# Fitting a minibinder to a BsuPI domain

An exposed β-sheet poses a mixed chemical problem: a binder must cover nonpolar side chains while leaving nearby charges and backbone groups with partners or access to water. The target here, an intracellular proteinase inhibitor BsuPI domain-containing protein from Halobacteria, presented such a surface of strands bordered by loops.

Target sequence, possibly one domain of the protein: MCSQTVETDSAPVYLLPSPTVGDAPDSLELTLANESATDLSFDPYSWSVRKKSASGWSEIEQEWSGGGTLTVASGDSETWSVETVVGYITESATLNSGAYSAAINVPNPNGDDWITCLAVFGLR

Starting 64-residue minibinder: SLLGIEVTEDQIKPDKEPFQNGDKLKMLAALEFEGKEYAALIEVDKDDDGEPIYKVLQAVELEN

Here is the predicted structure of the unmutated complex.
């Protein structure tokens, strides 16, 4: 299960922001933790980012169709700054103050489908 | 901190399309709690009777 909570029974794959709110994209980090028994192989350029608006959530326009493979081994983690993640999505977007979510899809360690790992963060 | 608290349906203003994540349902939503509004990631689970449980996974206070 990909979640932002530490479950008492399991939270095998999850994405955490650190800190939750910051002044700039390069001061916010997103860590994907793999506490499952399975290595995860996925496209590390496949991020999406949404901004909270009065009417819901708006996705930042994807300008790139990059591709690659990153493997996060069982027990390992991988960290990106929000600045890096936004750079994978768009050439020159500037993120205004507000609340955001970032998403990346990884293989389900307990199945044959894919799961979405989400983090919610803020910019001042 | 709102992390890990259970909330009721009347405190939640969901986006229209929650998504399935494995065997769990998750949503990005506005959450009203103690007079404040948050952007939140919420997991929908079920209790022993099959009724929905809404658990806050992550939240950021919305400033107005």
């Amino acid at each position: 299960m990909c979640s932002q909570t530490v479950e008492t029974d399991s939270a095998p794959v999850y994405l955490l922001p650190s800190p939750t709110v910051g002044d700039a994209p390069d001061s916010l980090e997103l860590t994907l933790a793999n506490e499952s028994a399975t290595d995860l192989s996925f496209d590390p350029y496949s991020w999406s980012v949404r901004k909270k608006s009065a009417s819901g959530w708006s996705e930042i326009e994807q300008e790139w169709s990059g591709g690659g493979t990153l493997t996060v081994a069982s027990g390992d983690s991988e960290t990106w700054s929000v600045e890096t993640v936004v750079g994978y999505i768009t050439e020159s977007a500037t993120l205004n103050s507000g609340a955001y979510s970032a998403a990346i899809n990884v293989p389900n360690p307990n199945g044959d489908d894919w799961i979405t790992c989400l983090a919610v963060f803020g910019l001042r | 901190s709102l992390l890990g608290i259970e909330v009721t349906e009347d405190q939640i203003k969901p986006d229209k399309e929650p998504f399935q994540n494995g065997d769990k349902l998750k949503m990005l939503a506005a959450l009203e709690f103690e007079g404040k509004e948050y952007a939140a990631l919420i997991e929908v689970d079920k209790d022993d009777d099959g009724e929905p449980i809404y658990k806050v996974l992550q939240a950021v206070e919305l400033e107005n």

All structures and binding effects were model predictions, and experiments might show otherwise. Each mutant was made from, and compared with, the best binder so far, called the parent. Substitutions always refer to the binder, and target residues are marked as such.

## 1. p.Ala39Ile and p.Glu43Tyr

In the binder's third strand, Ala39 rested against target Lys52 and Trp57, while Glu43 lay near the like charge of target Glu7. The mutant ranked about level with the parent and was not kept. Ile39 had the same partners, and Tyr43 hydrogen-bonded to the backbone of target Val6. However, the binder shifted and its Asn21 lost hold of target Ile115 and Thr116, perhaps cancelling any gain.

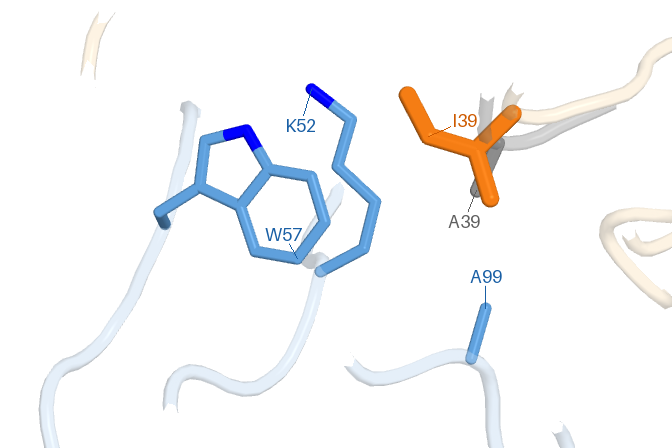
The p.Ala39Ile site, with the old side chain gray, the new one orange, and target Lys52, Trp57 and Ala99 blue. Each close-up shows one of several predicted models, with close polar atoms joined by dashes; some don't hold up in repeat predictions, and the text doesn't count them.

## 2. p.Asn21Arg, p.Lys24Val and p.Val60Thr

Asn21, in the first strand, touched target Ile115 and hydrogen-bonded to the backbone of target Thr116. Lys24 met target Met1, and Val60, in the fourth strand, covered target Ala99, Val120 and Phe121. Predicted affinity decreased, and the parent stayed. Arg21 turned to target Met1, Val24 had no lasting partner, and Thr60 placed a hydroxyl on the nonpolar patch. The lost hydrogen bond and added polarity were both plausible costs.

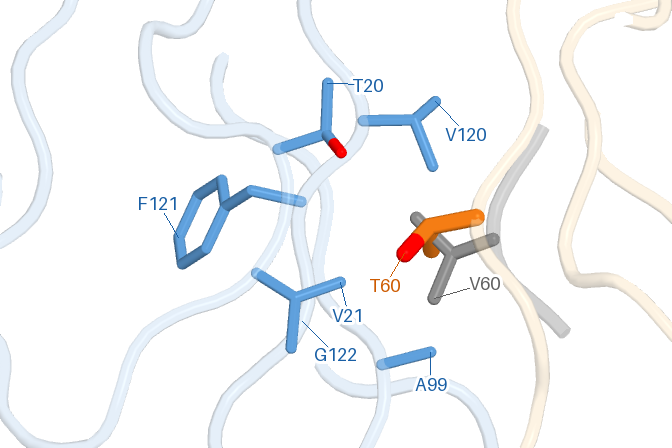
The p.Val60Thr site beside target Ala99, Val120 and Phe121.

## 3. p.Lys24Thr and p.Asp48Glu

Lys24, in the second strand, lay against target Met1, whereas loop residue Asp48 had no regular partner. This mutant came out ahead in the prediction and became the parent. Thr24 only grazed target Ser10 and Ala11, and Glu48 remained free. The binder had moved, however, bringing Val60 against target Val21 and Gly122 as well, so the benefit may have been indirect.

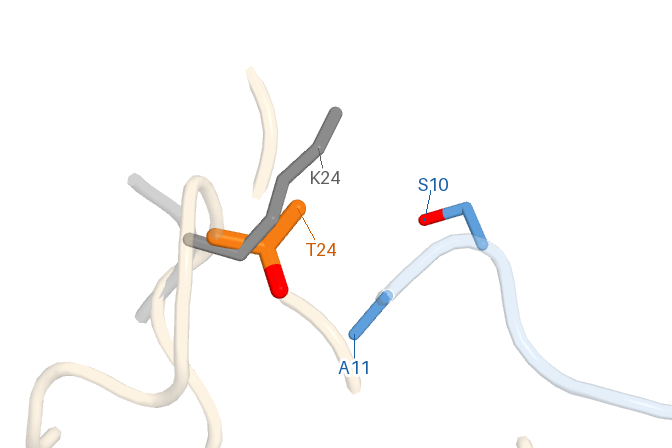
The p.Lys24Thr site near target Ser10 and Ala11, with the old binder superimposed on the new pose.

## 4. p.Val60Ser and p.Glu63Met

Val60 now sat among target Val21, Ala99, Val120, Phe121 and Gly122, while loop residue Glu63 made no persistent contact. The mutant ranked far worse and was discarded. It could not be placed reliably on the target, but a small, polar serine would be expected to cover this hydrophobic patch poorly.

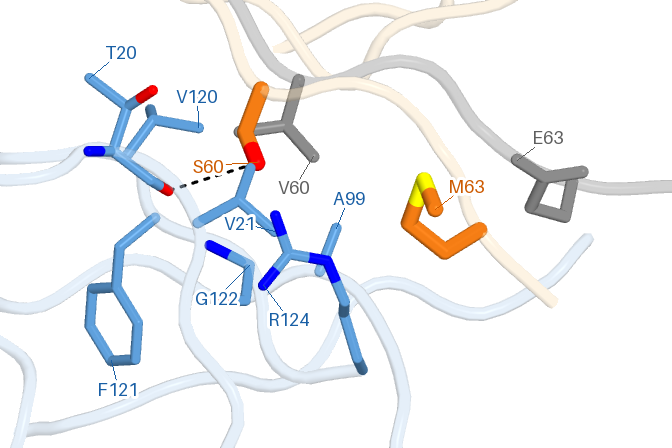
The p.Val60Ser and p.Glu63Met sites with target Val21, Val120, Phe121 and Arg124.

## 5. p.Leu3Phe and p.Asp23Ser

Both positions lay in loops, with Leu3 against target Val6 and Asp23 just reaching target Asn110. Predicted affinity was essentially unchanged, so the parent stood. Phe3 brushed target Thr20 and Ser23 found no partner, suggesting that the original contacts contributed little.

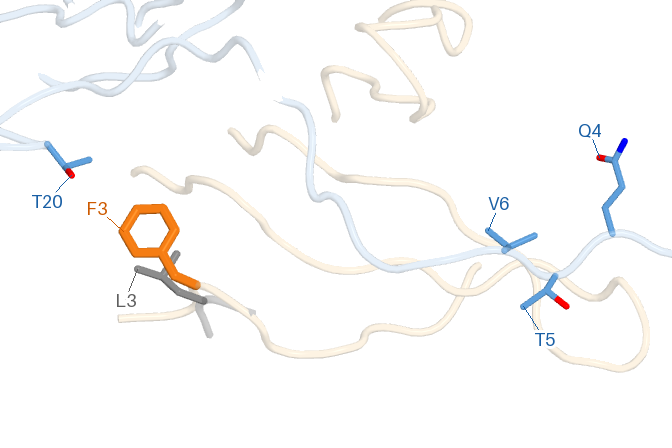
The p.Leu3Phe site with target Val6 and Thr20.

## 6. p.Leu2Lys and p.Leu57Lys

Leu2, in the N-terminal loop, had no stable contact, and Leu57, in the fourth strand, touched target Asp9. The prediction put this mutant roughly even with the parent, which was retained. In a shifted pose, Lys57 lay against target Thr5 and Gln58 bonded to the backbone of target Leu118 but left target Pro17. The polar surroundings of position 57 probably accommodated a flexible, charged side chain.

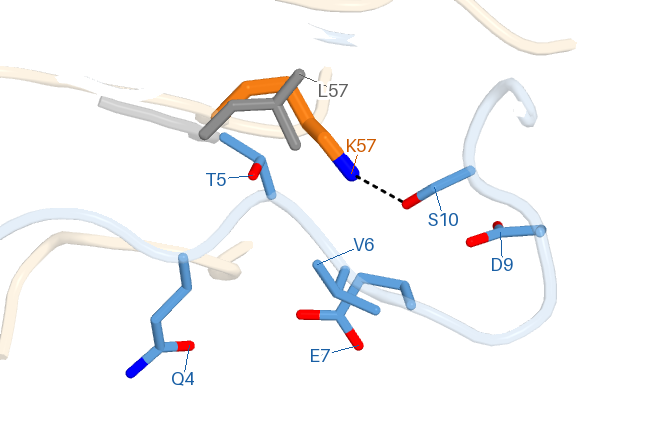
The p.Leu57Lys site with target Thr5, Glu7 and Asp9.

## 7. p.Leu3Asp and p.Val60Ile

Leu3 contacted target Val6, and Val60 occupied the patch around target Phe121. The result was a poorer predicted binder, which was set aside. Asp3 lost its contact. Ile60 kept valine's partners and added target Thr20, but the binder moved and Leu62 left target Lys52. The extra carbon may have disturbed a close fit, although Asp3 could also have been responsible.

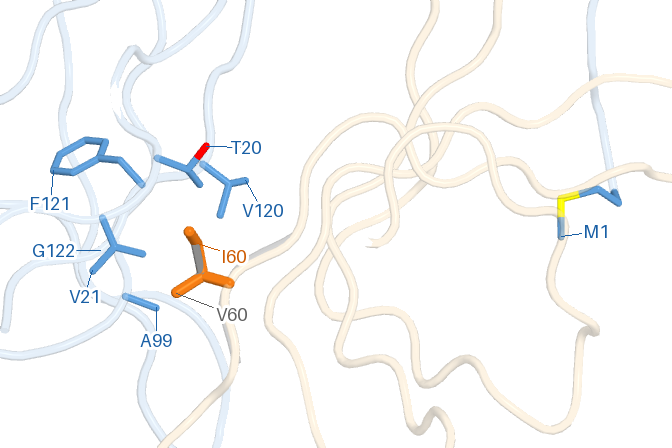
The p.Val60Ile site among target Thr20, Val21, Val120 and Phe121.

## 8. p.Leu3Gln, p.Ala39Leu and p.Gln58Phe

Leu3 touched target Val6, and Ala39 met target Lys52 and Trp57. Gln58, in the fourth strand, hydrogen-bonded to the backbone of target Leu15 and Val120. This mutant fell far behind in the prediction and was dropped. No dependable pose emerged. Phenylalanine cannot replace the hydrogen bonds of an amide, making position 58 a likely, though unproven, cause.

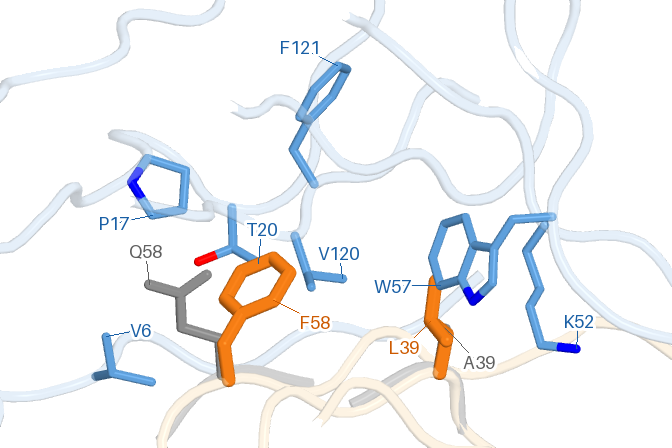
The p.Gln58Phe and p.Ala39Leu sites, overlaid on the parent's pose, with target Pro17, Lys52, Trp57 and Val120.

## 9. p.Leu2Ser and p.Gly22Ile

Leu2 lacked a regular partner, while loop residue Gly22 skimmed target Asn108 and Ile115. The pair was predicted to impair binding and was not adopted. Neither new residue held a contact, and the binder shifted, separating Leu28 from target Leu118. A branched side chain may have restricted a loop shape that glycine allowed.

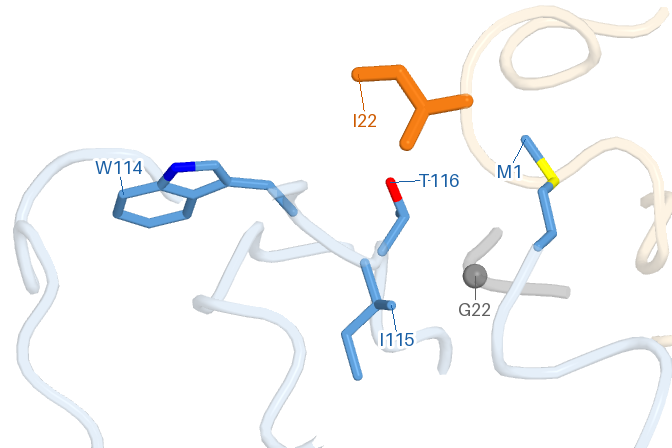
The p.Gly22Ile site with target Trp114, Ile115 and Thr116, with the old binder superimposed on the new pose.

## 10. p.Leu2Ile, p.Asp15Gly and p.Glu43Leu

Leu2 was unengaged, loop residue Asp15 formed a salt bridge with target Lys52 and a hydrogen bond with target Trp57, and Glu43 bonded to target Ser10. Predicted affinity increased greatly, and all three substitutions passed into the parent.

Ile2 and Leu43 made no lasting contacts, and Gly15 only brushed target Ser55 through Trp57. In the new pose, however, Glu17 formed a salt bridge with target Arg50 and lay against target Trp57. Binder Phe19 also reached that arginine, while the like charge of binder Lys16 moved away from it. Glycine may have permitted this better charge pairing, but its effect was not isolated.

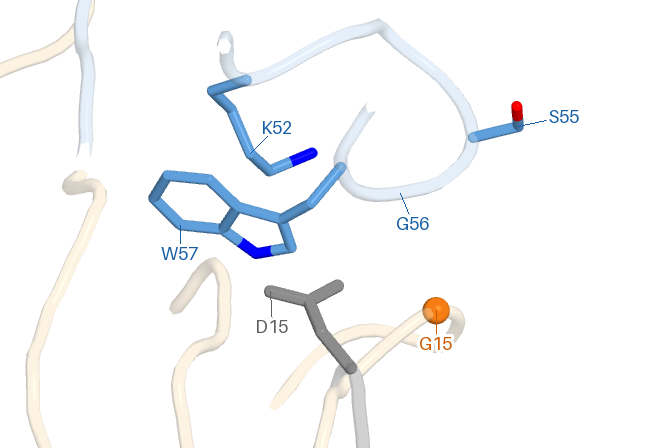
The p.Asp15Gly site with target Lys52, Ser55, Gly56 and Trp57.

## 11. p.Leu57Phe and p.Ala59Gly

In the fourth strand, the Leu57 backbone hydrogen-bonded to target Thr5, and Ala59 lightly touched target Thr20. The mutant was a much poorer predicted binder, and the parent remained. Phe57 lay on target Gln4 and Thr5, but Gln58 lost its bond to target Leu118, and Val60 exchanged target Gly122 for Ala99. Either the bulky ring or the flexible glycine could have unsettled the strand.

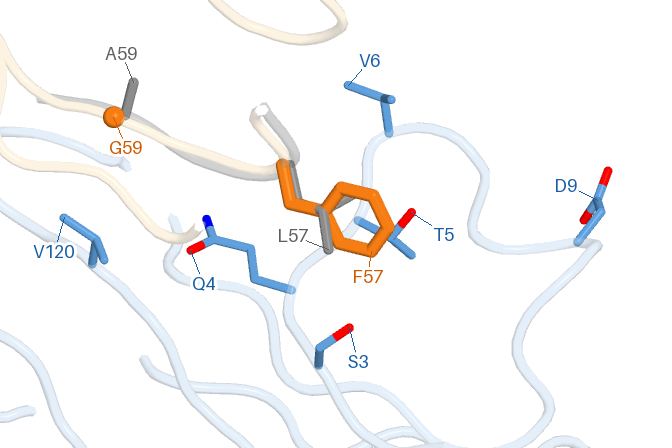
The p.Leu57Phe and p.Ala59Gly sites with target Gln4, Thr5 and Val120.

## 12. p.Phe19Ile and p.Val60Asp

Phe19, in the first strand, spanned target Arg50, Thr116 and Leu118, while Val60 covered target Val21 and Val120 through Gly122. Ranking far worse, this mutant was rejected. Its placement was too uncertain to assign contacts. Burying a carboxylate against nonpolar groups was probably costly, and losing the broad aromatic ring may have added to the penalty.

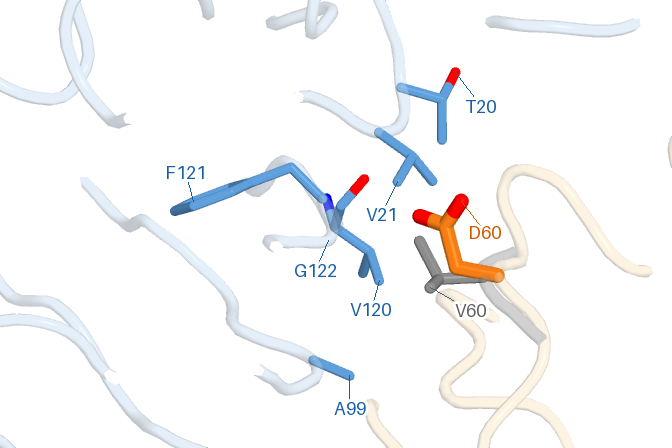
The p.Val60Asp site, overlaid on the parent's pose, with target Val21, Val120 and Phe121.

## 13. p.Gly22Asp, p.Lys26Phe and p.Lys55Arg

Gly22 lay just within reach of target Asn108, Asp113 and Ile115, and neither strand lysine held a contact. Predicted affinity decreased sharply, leaving the parent in place. Phe26 gained contacts with the target's N-terminus and Leu118, but Asp22 approached target Asp113. Charge repulsion was one possible cause, and loss of glycine's flexibility would also fit mutant 9.

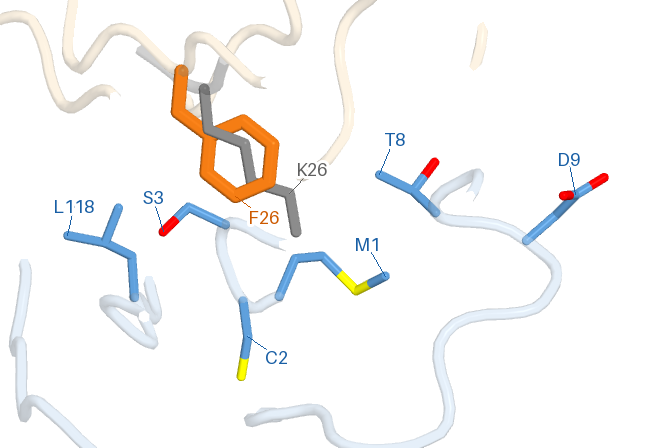
The p.Lys26Phe site with target Met1, Cys2, Ser3 and Leu118.

## 14. p.Gly15Glu, p.Ala40Val and p.Leu62Phe

The old contacts were all light: Gly15 with target Ser55 through Trp57, third-strand Ala40 with target Val120, and loop residue Leu62 with target Lys52 and Ala99. The mutant came out far behind in the prediction and was not kept. Glu15 and Phe62 made fuller contact, yet Glu17 lost target Arg50 and Trp57. This fitted the idea that an acidic side chain at position 15 hindered that arrangement, without proving it.

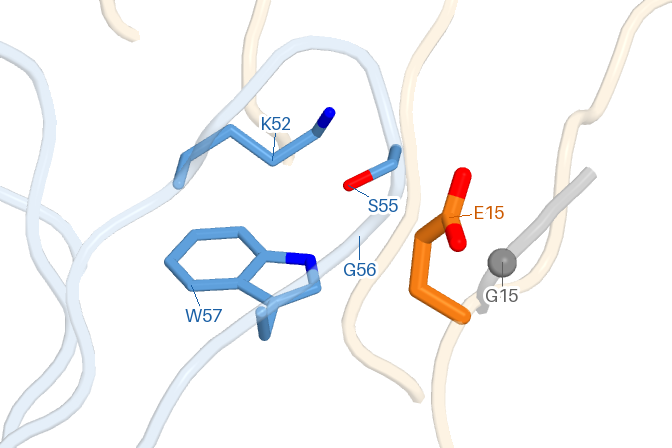
The p.Gly15Glu site with target Lys52, Gly56 and Trp57.

## 15. p.Asn21Glu, p.Leu41Tyr and p.Val56Pro

Asn21 bonded to the backbone of target Thr116, third-strand Leu41 rested on target Leu118, and fourth-strand Val56 grazed target Val6. Together the substitutions were predicted to impair binding severely, and none was retained. Without a trustworthy pose, the causes could not be separated: glutamate lacks the amide's hydrogen-bond donor, tyrosine needs more room, and proline disrupts strands.

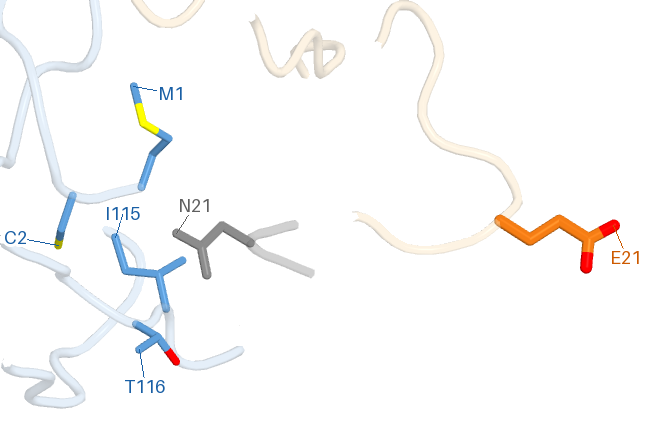
The p.Asn21Glu site, overlaid on the parent's pose, with target Ile115 and Thr116.

## 16. p.Glu17Tyr and p.Lys26Gln

Glu17, in the first strand, paired with target Arg50 and touched target Trp57, whereas Lys26 had no settled partner. The mutant ranked much worse and was discarded. Tyr17 kept both neighbors and Gln26 made only glancing contacts, while Phe19 lost target Arg50. Tyrosine's hydrogen bond to the arginine may have been a poor replacement for the salt bridge, although Gln26 could have contributed.

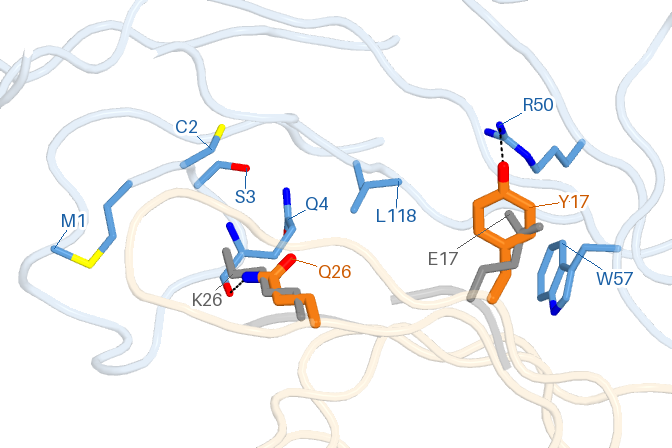
The p.Lys26Gln and p.Glu17Tyr sites with target Cys2, Arg50, Trp57 and Leu118.

## 17. p.Asn21His and p.Leu57Tyr

Asn21 lay against target Ile115 and Thr116, bonding to the latter's backbone, and the Leu57 backbone bonded to target Thr5. Predicted affinity decreased steeply, so the parent stood. His21 kept the hydrogen bond but lost the packing, and Tyr57 merely brushed target Tyr14 and Leu16. The rings may have displaced the binder, since Glu17, Gln58 and Val60 lost target Arg50, Leu118 and Val21, respectively.

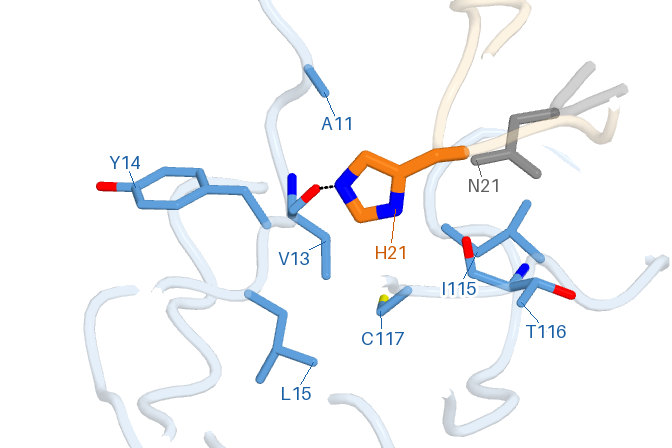
The p.Asn21His site with target Ile115, Thr116 and Cys117, with the old binder superimposed on the new pose.

## What the predictions favored

Mutant 10 was the best design overall, ranking far better than the start and having a confidently predicted interface. It carried p.Leu2Ile, p.Asp15Gly, p.Lys24Thr, p.Glu43Leu and p.Asp48Glu.

Final sequence: SILGIEVTEDQIKPGKEPFQNGDTLKMLAALEFEGKEYAALILVDKDEDGEPIYKVLQAVELEN

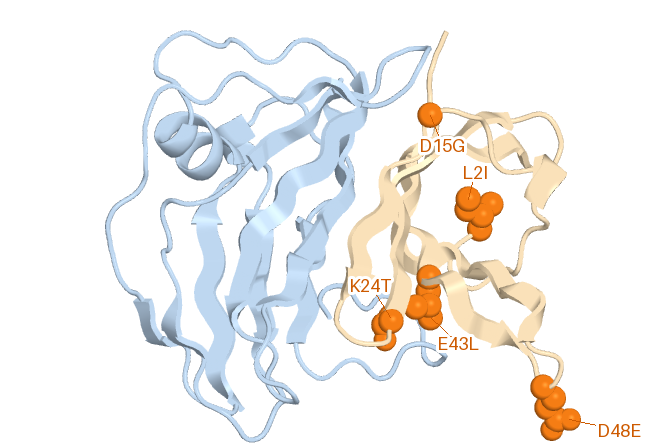
The final complex, with the target pale blue, the binder pale orange, and side chains that differ from the start as orange spheres.

None of the retained substitutions made substantial target contact, so they probably acted by changing how other residues met the surface. Because every mutant combined substitutions, preferences at single positions remained inferences.

The predictions favored a hydrophobic center, with binder Phe19, Leu28 and Leu41 on target Leu118, and Leu28 and Ala39 on target Trp57. Valine at position 60 suited the patch around target Phe121, where mutants carrying polar, charged or larger residues all ranked worse. Polar contacts completed the interface: acidic Glu17 paired with target Arg50, the amides of Asn21 and Gln58 bonded to target backbone, and the Leu57 backbone bonded to target Thr5.

The predictions also favored keeping glycine at binder positions 15 and 22, and avoiding aromatic rings at 57 and 58 or glycine and proline within the fourth strand. Added bulk and new contacts brought no predicted benefit when they came at the expense of the salt bridge or the hydrogen bonds to the target's backbone.